The target is an NAD(P)H-binding protein from Sphingomonadales.

Target sequence: PVKLTLVGATGLVGRAVMEELVGRSDFRLTAMARREVPLPKGARMEMRLAPVEQWDEVLHAIHPEVVICTLGTTWRKAGRDEEVFREVDYSLVLDVARAAKEAGAWHFIFVSSVGANSAAKNFYLRVKGETENALAKLHFKRLDILRPGLLRGV

Starting binder sequence: MARREIVFELRSYDYSDPNDPEERRRALRGYFLAFLILYRLVDPDARVVDAWYDPERGEFRIRLASGKVLVIRELSRDGYIATFSGTLED

Predicted complex (target, then binder):
């Protein structure tokens, strides 16, 4: 099975990703988090609990093939403070990505947003865009930046 | 009833070697993961039971627990950013 590590499972987006992937036999899912993440009833999943400063070591020990990063999806906690939001959505995300690359991951998946653009007036979309651009410069063998879309009625 | 269309964007960089069969399989799996996650985020009540690439049609397909199939087609591409349509079919 393909080794996947999920970073950001404590947030709403990360929980949804975890729920979709847990129990699929073609994936071996590990969550890396600062604190325990509630699991769906009856589910089993590997957990690596560690403070952020140890995440480099954890990723090297796991040797994941794919890292899924849903950090930065807790915008309400930032309280509309751009600097606080940037610390997680840009700085921490990039620390994780660099560690993942050095640990040998060939595929990095980042959940961004429709409208992400480093030139955006809105700081949320600007920071998302800046993070996307910085991730692209790390030269993962495969990088997917997911921008969940709008529902269109027809 | 009107059919629903879900539109989403994927910014992707794929440097896999097209001459390596294992890297080709990894690339296809990468699209599978990306679309699986994207759809789950857009429709949080959805339950995915299967997903595949249809080579005859050049489309990704996702079967839901409801029995419906989401058909994913590329609408447009600008550099590394592609816009996709997901349409539910019976």
């Amino acid at each position: 099975p393909v080794k996947l590590t999920l970073v950001g499972a404590t947030g709403l987006v990360g929980r949804a990703v975890m729920e979709e992937l847990v129990g699929r036999s073609d994936f071996r899912l590990t969550a890396m988090a600062r604190r325990e993440v509630p699991l769906p009833k009856g589910a089993r999943m590997e957990m690596r609990l560690a403070p952020v400063e140890q995440w480099d070591e954890v990723l090297h020990a796991i040797h994941p093939e794919v890292v899924i990063c849903t950090l930065g999806t807790t915008w309400r906690k930032a309280g509309r403070d751009e600097e606080v939001f940037r610390e997680v959505d840009y700085s921490l995300v990039l620390d994780v990505a660099r560690a993942a690359k050095e640990a040998g991951a060939w595929h990095f998946i980042f959940v961004s947003s429709v409208g992400a653009n480093s030139a955006a007036k809105n700081f949320y979309l600007r920071v998302k865009g800046e993070t996307e651009n910085a991730l692209a410069k790390l030269h993962f063998k495969r990088l997917d930046i997911l921008r969940p879309g709008l529902l269109r009625g027809v | 009833m009107a059919r629903r269309e879900i539109v989403f964007e994927l910014r992707s960089y794929d440097y896999s070697d097209p001459n390596d069969p294992e890297e080709r399989r990894r690339a296809l799996r990468g699209y599978f993961l990306a679309f699986l996650i994207l759809y789950r985020l857009v429709d949080p009540d959805a339950r995915v039971v299967d997903a595949w690439y249809d080579p005859e049609r050049g489309e990704f397909r996702i079967r839901l627990a409801s029995g419906k199939v989401l058909v994913i087609r590329e609408l447009s591409r600008d550099g590394y950013i592609a816009t996709f349509s997901g349409t539910l079919e019976d």

Every structure and binding effect described here is predicted by computation, not measured.

## Mutant 1: A2K

A2K is level with the parent sequence by the score. Alanine and lysine at this binder loop position both only graze target V154, so the added charge finds no partner.

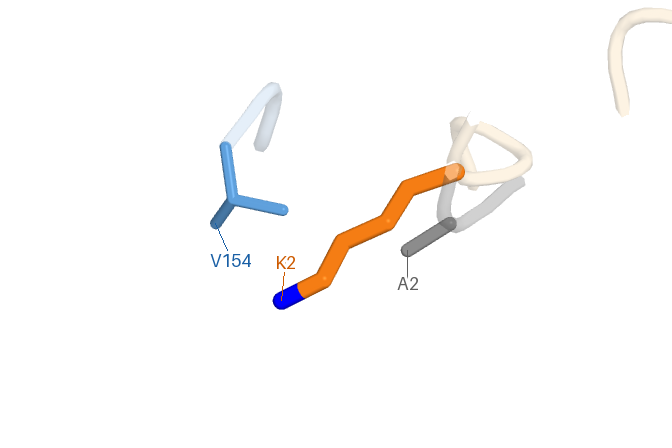
A2K beside target V154, with the old side chain gray, the new one orange and target residues blue, as in all close-ups. Each close-up shows one of several predicted models, with close polar atoms joined by dashes; the text counts only contacts that most of the models share.

## Mutant 2: S12K, S16R, L38Y, L41W

Together, S12K, S16R, L38Y and L41W are far inferior by the score. The binder shifts, and its helix loses hydrophobic contacts: Y38 gives up target L146 and P148, while W41 keeps P148 but loses V13 and V111. K12 forfeits a hydrogen bond to target D144, and both new positive charges approach target R142. Crowding and repulsion may both contribute.

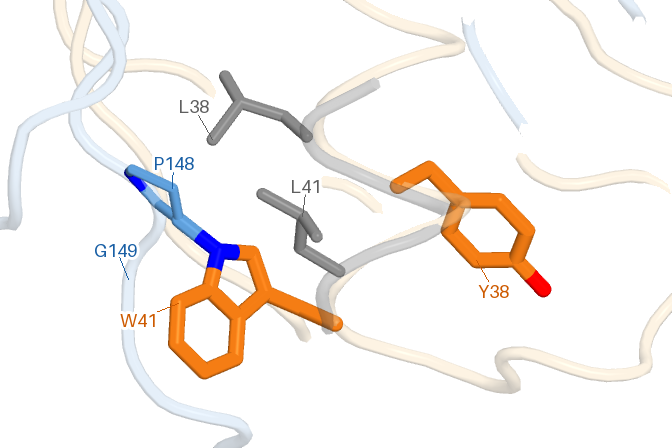
L41W and L38Y with target P148 and G149, the old binder overlaid on the new pose.

## Mutant 3: A2S, F8H, Y13W, L33Y

The mutant carrying A2S, F8H, Y13W and L33Y is inferior by the score. Positions 2 and 8 remain peripheral, and W13 adds a contact with target I145. In the helix, Y33 hydrogen-bonds to target D26 but leaves L4 and I109. Losing that nonpolar fit is a plausible, unisolated cause.

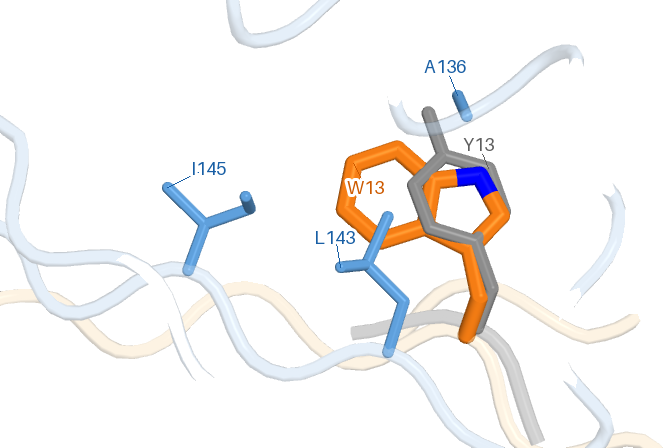
Y13W with target A136, L143 and I145.

## Mutant 4: A34M

A34M leaves the score essentially unchanged. The longer helix side chain reaches target I109 and D144, but binder residues 10, 41 and 42 each lose a contact, perhaps cancelling the gain.

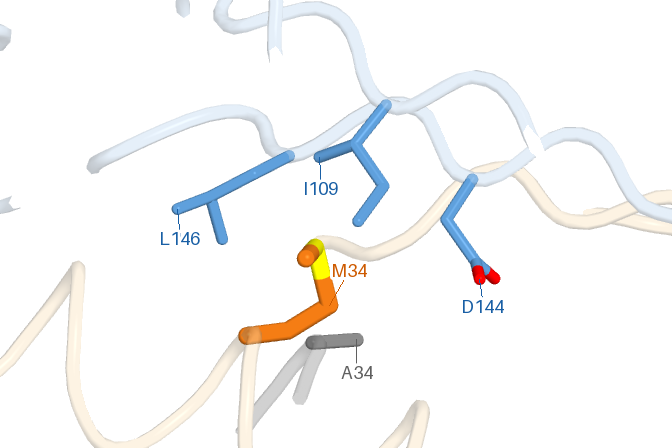
A34M with target I109, D144 and L146.

## Mutant 5: L10P, A34R, L38A, R40Y

Combining L10P, A34R, L38A and R40Y gives a far inferior score. Proline suits the binder's first strand poorly, and A38 is too short to cover target L146 and P148. Y40 loses the salt bridges to target E19 and E20. R34 forms one with target D144, though it also nears R142.

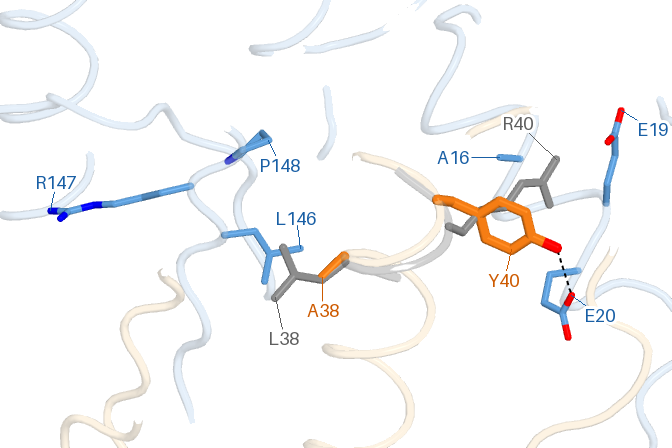
R40Y and L38A with target A16, E19, E20, L146, R147 and P148.

## Mutant 6: L10E, R29G, L41E, I81Y

By the score, L10E, R29G, L41E and I81Y make a far inferior mutant. E10 puts a negative charge beside target D144, G29 loses target V2 and F27, and E41 abandons the nonpolar patch of target V13, V111 and P148. These losses likely outweigh Y81's new contact with target R147.

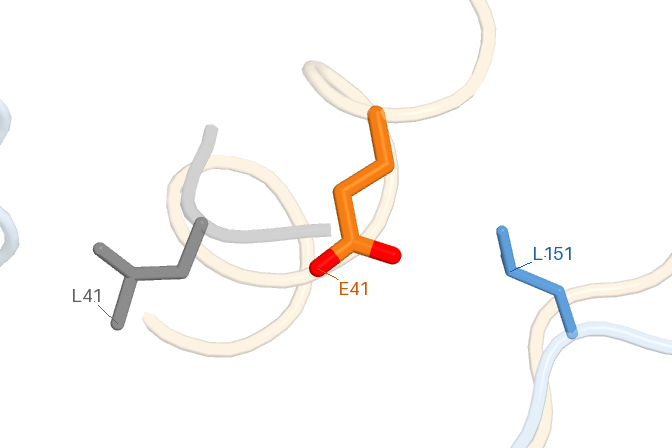
L41E with target L151, the old binder superimposed on the new pose.

## Mutant 7: I37L

I37L scores about the same as the parent sequence. This helix position still nestles against target V17, I68 and I109, exchanging L146 for L21. The hydrophobic site apparently accepts either isomer.

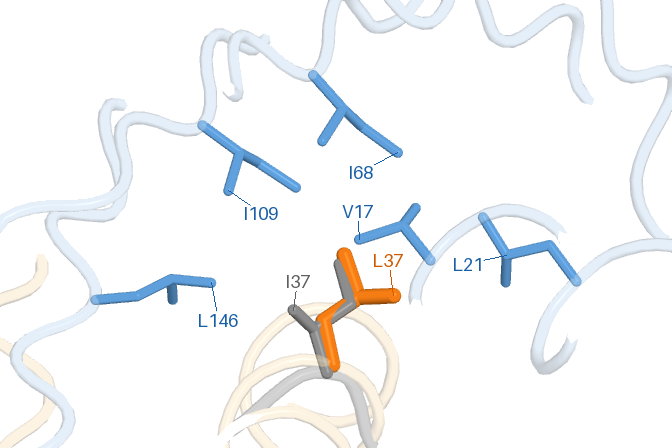
I37L among target V17, L21, I68, I109 and L146.

## Mutant 8: R3F, L10F, R11W, L41V

R3F, L10F, R11W and L41V together prove far inferior by the score. F3 loses a backbone hydrogen bond to target V154, W11 loses polar bonds to target E132 and N133, and the shorter V41 no longer reaches target V111. F10 gains target L146. No single substitution can be blamed.

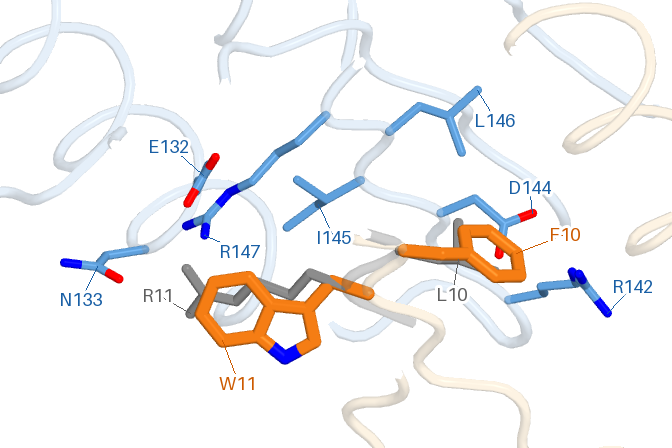
R11W and L10F with target E132, N133, R142 and D144 through R147.

## Mutant 9: R11V

With R11V, the score hardly moves. Valine keeps the strand's backbone hydrogen bond to target I145 and rests against R147. The salt bridge to target E132 thus seems dispensable, possibly because removing arginine also relieves repulsion from target R147.

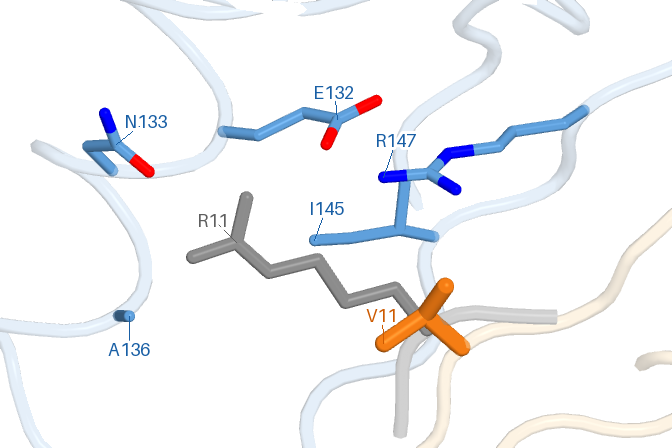
R11V with target E132, N133, A136, I145 and R147.

## Mutant 10: F8L, L10E, D14L, Y15I

The set F8L, L10E, D14L and Y15I is far inferior by the score. The binder cannot be placed reliably, so its new contacts are unknown. All four substitutions lie in or just after the strand that pairs with the target. Removing the salt bridge to target R142 and adding an acid near target D144 could disrupt that pairing.

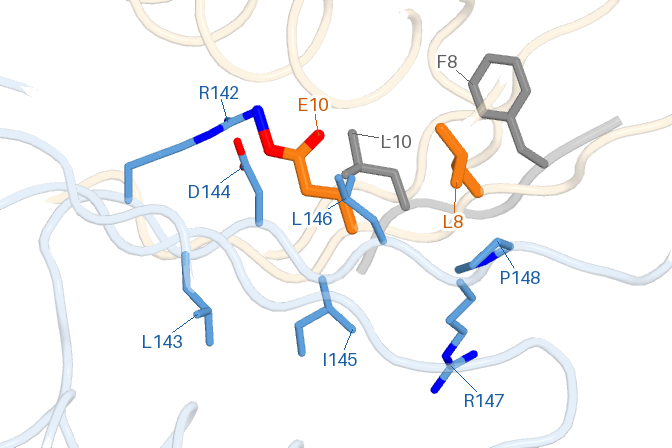
L10E and F8L with target residues R142 through P148.

## Mutant 11: F32L

F32L is superior by the score and becomes the parent sequence. In the helix, phenylalanine lay against target F27, whereas leucine makes no consistent target contact. Binder L41 also loses target P148, so the contacts do not explain the gain.

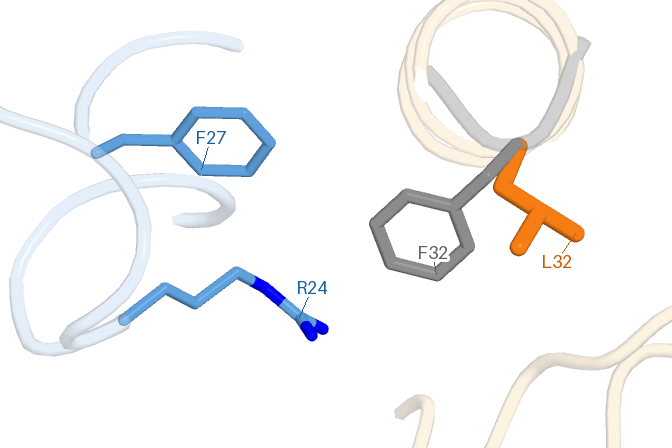
F32L with target R24 and F27.

## Mutant 12: E9L, Y13I, Y31F, L41V

Against the new parent sequence, E9L, Y13I, Y31F and L41V are far inferior by the score. L9 keeps its backbone bond and gains target V114, but cannot form a salt bridge with target R147. I13 and F31 retain their partners, while V41 trades target V111 for P148. These modest changes leave the size of the drop unexplained.

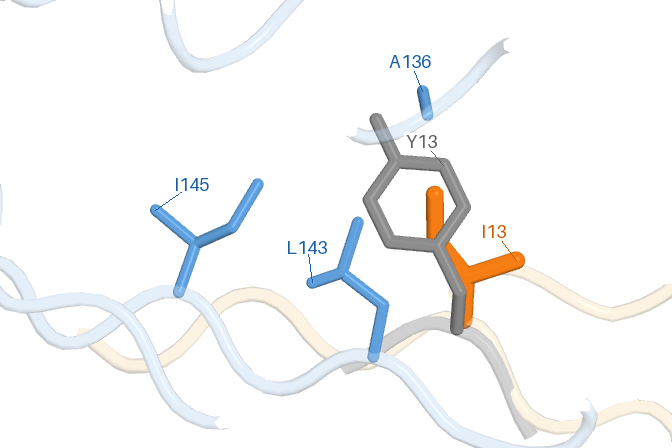
Y13I with target A136, L143 and I145.

## Mutant 13: R11Q

R11Q ties with the parent sequence on the score. Glutamine preserves the backbone bond to target I145 and replaces a like-charge encounter with target R147 by a hydrogen bond. Two helix contacts lapse elsewhere, and the substitution is not kept.

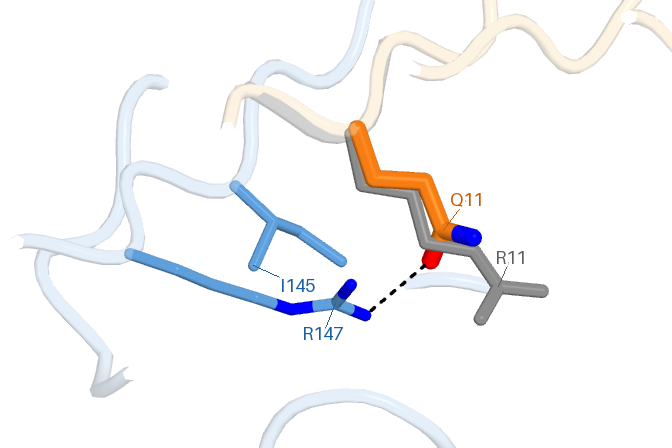
R11Q with target I145 and R147.

## Mutant 14: L10M, R11Q, Y13R, L41I

The combination of L10M, R11Q, Y13R and L41I is superior by the score, and all four join F32L in the parent sequence. M10 reaches target L146 as well as D144. I41 adds target V17 and P148 to V13 and V111. Q11 and R13 maintain the strand pairing, although binder D14 loses its salt bridge to target R142.

Since R11Q alone was neutral, fuller hydrophobic contact at 10 and 41 is a reasonable explanation, though neither substitution is tested separately.

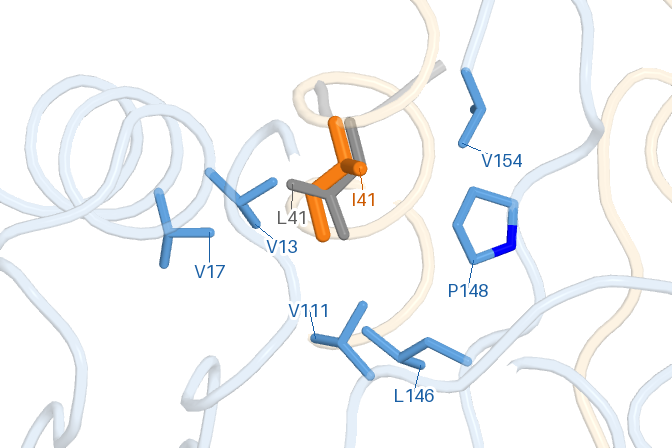
L41I with target V13, V17, V111, L146, P148 and V154.

## Mutant 15: E9M

E9M is neither superior nor inferior by the score. Methionine loses the side-chain contact with target R147 but keeps the backbone hydrogen bond, suggesting that this strand position can do without an acid.

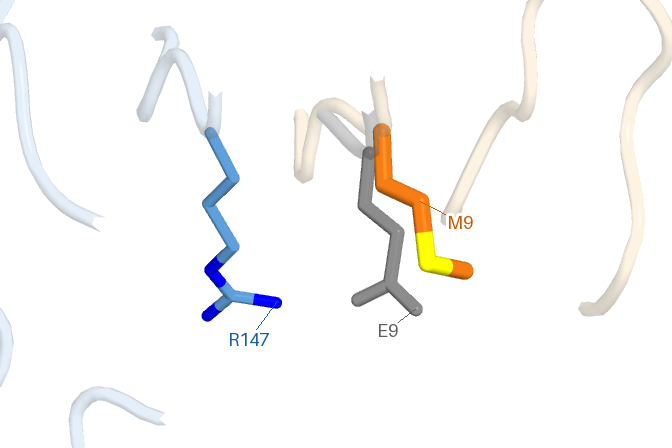
E9M beside target R147.

## Mutant 16: S12T, R13H, G30A, L36A

The score stays about even with S12T, R13H, G30A and L36A. T12 hydrogen-bonds to target R142 as well as D144, H13 keeps arginine's partners, and A30 meets target R142. A36 largely withdraws from target E20, so small gains and losses may balance.

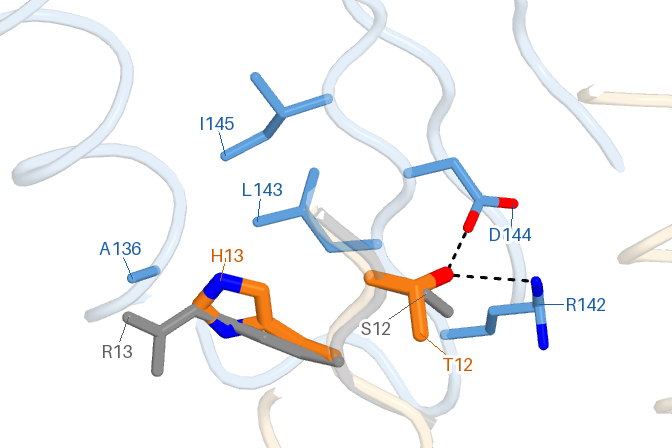
R13H and S12T with target A136 and R142 through I145.

## Mutant 17: E23D

E23D matches the parent sequence by the score. The shorter acid on the binder's helix still forms the salt bridge with target K141.

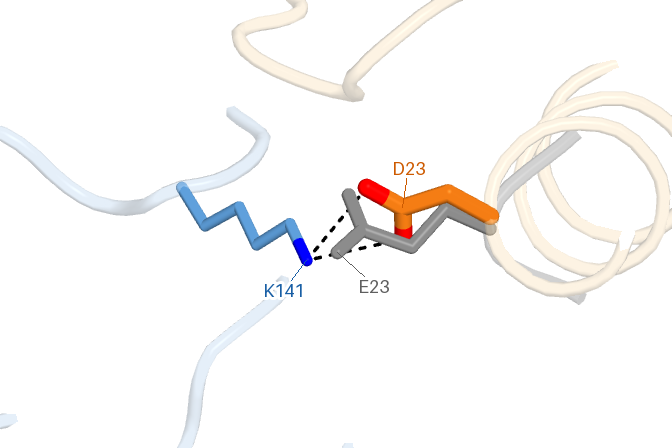
E23D beside target K141.

## Mutant 18: R13M

R13M makes no appreciable difference to the score. Like arginine, methionine lies against target A136 and L143 and keeps the backbone bond to L143, so a positive charge appears unnecessary here.

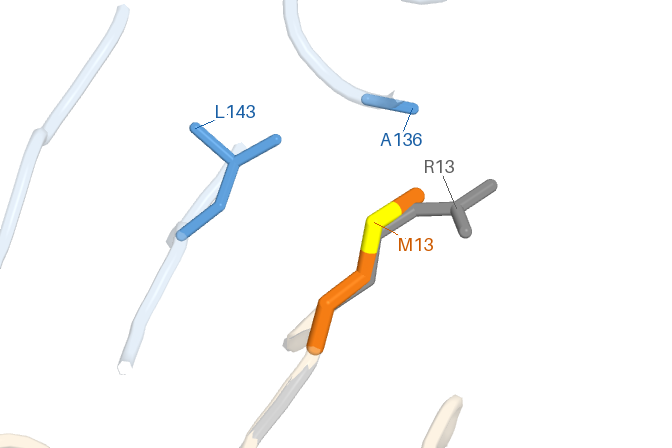
R13M with target A136 and L143.

## What the target wants from a binder

The best design is mutant 14, which carries L10M, R11Q, Y13R, F32L and L41I. It is superior to the start by the score, and its interface is predicted with confidence.

Final binder sequence: MARREIVFEMQSRDYSDPNDPEERRRALRGYLLAFLILYRIVDPDARVVDAWYDPERGEFRIRLASGKVLVIRELSRDGYIATFSGTLED

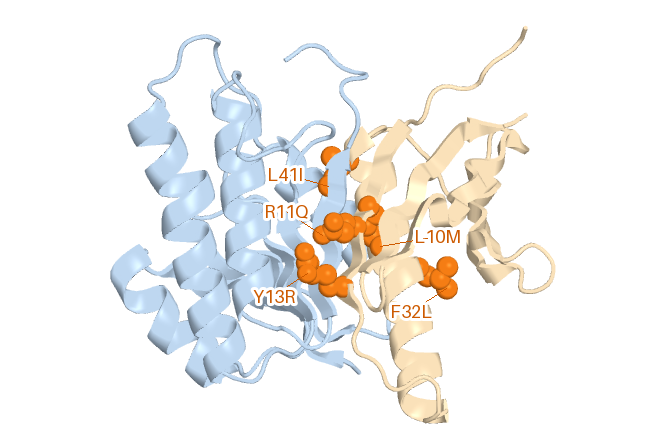
The final complex, with the target pale blue, the binder pale orange and side chains that differ from the start as orange spheres.

The predictions favor a binder strand and its adjoining loop paired along target K141 to G149, through backbone hydrogen bonds from binder positions 7, 9, 11, 13 and 15. Side chains at 9, 11 and 13 tolerate several replacements. Position 10 appears to suit methionine or leucine, and 12 a small hydroxyl that can bond to target D144.

They also favor a helix with aliphatic side chains at 33, 37, 38 and 41, covering target L4, V13, V17, F27, I68, V111, L146 and P148. Leucine is preferred to phenylalanine at 32. At the edges, the best model keeps an acid at 23 for target K141 and arginine at 40 for target E20.

The features to avoid come from combined substitutions, so they are less certain: proline or an acid at 10, lysine at 12, tyrosine at 33, a much smaller or bulkier residue at 38, and tryptophan, glutamate or valine at 41.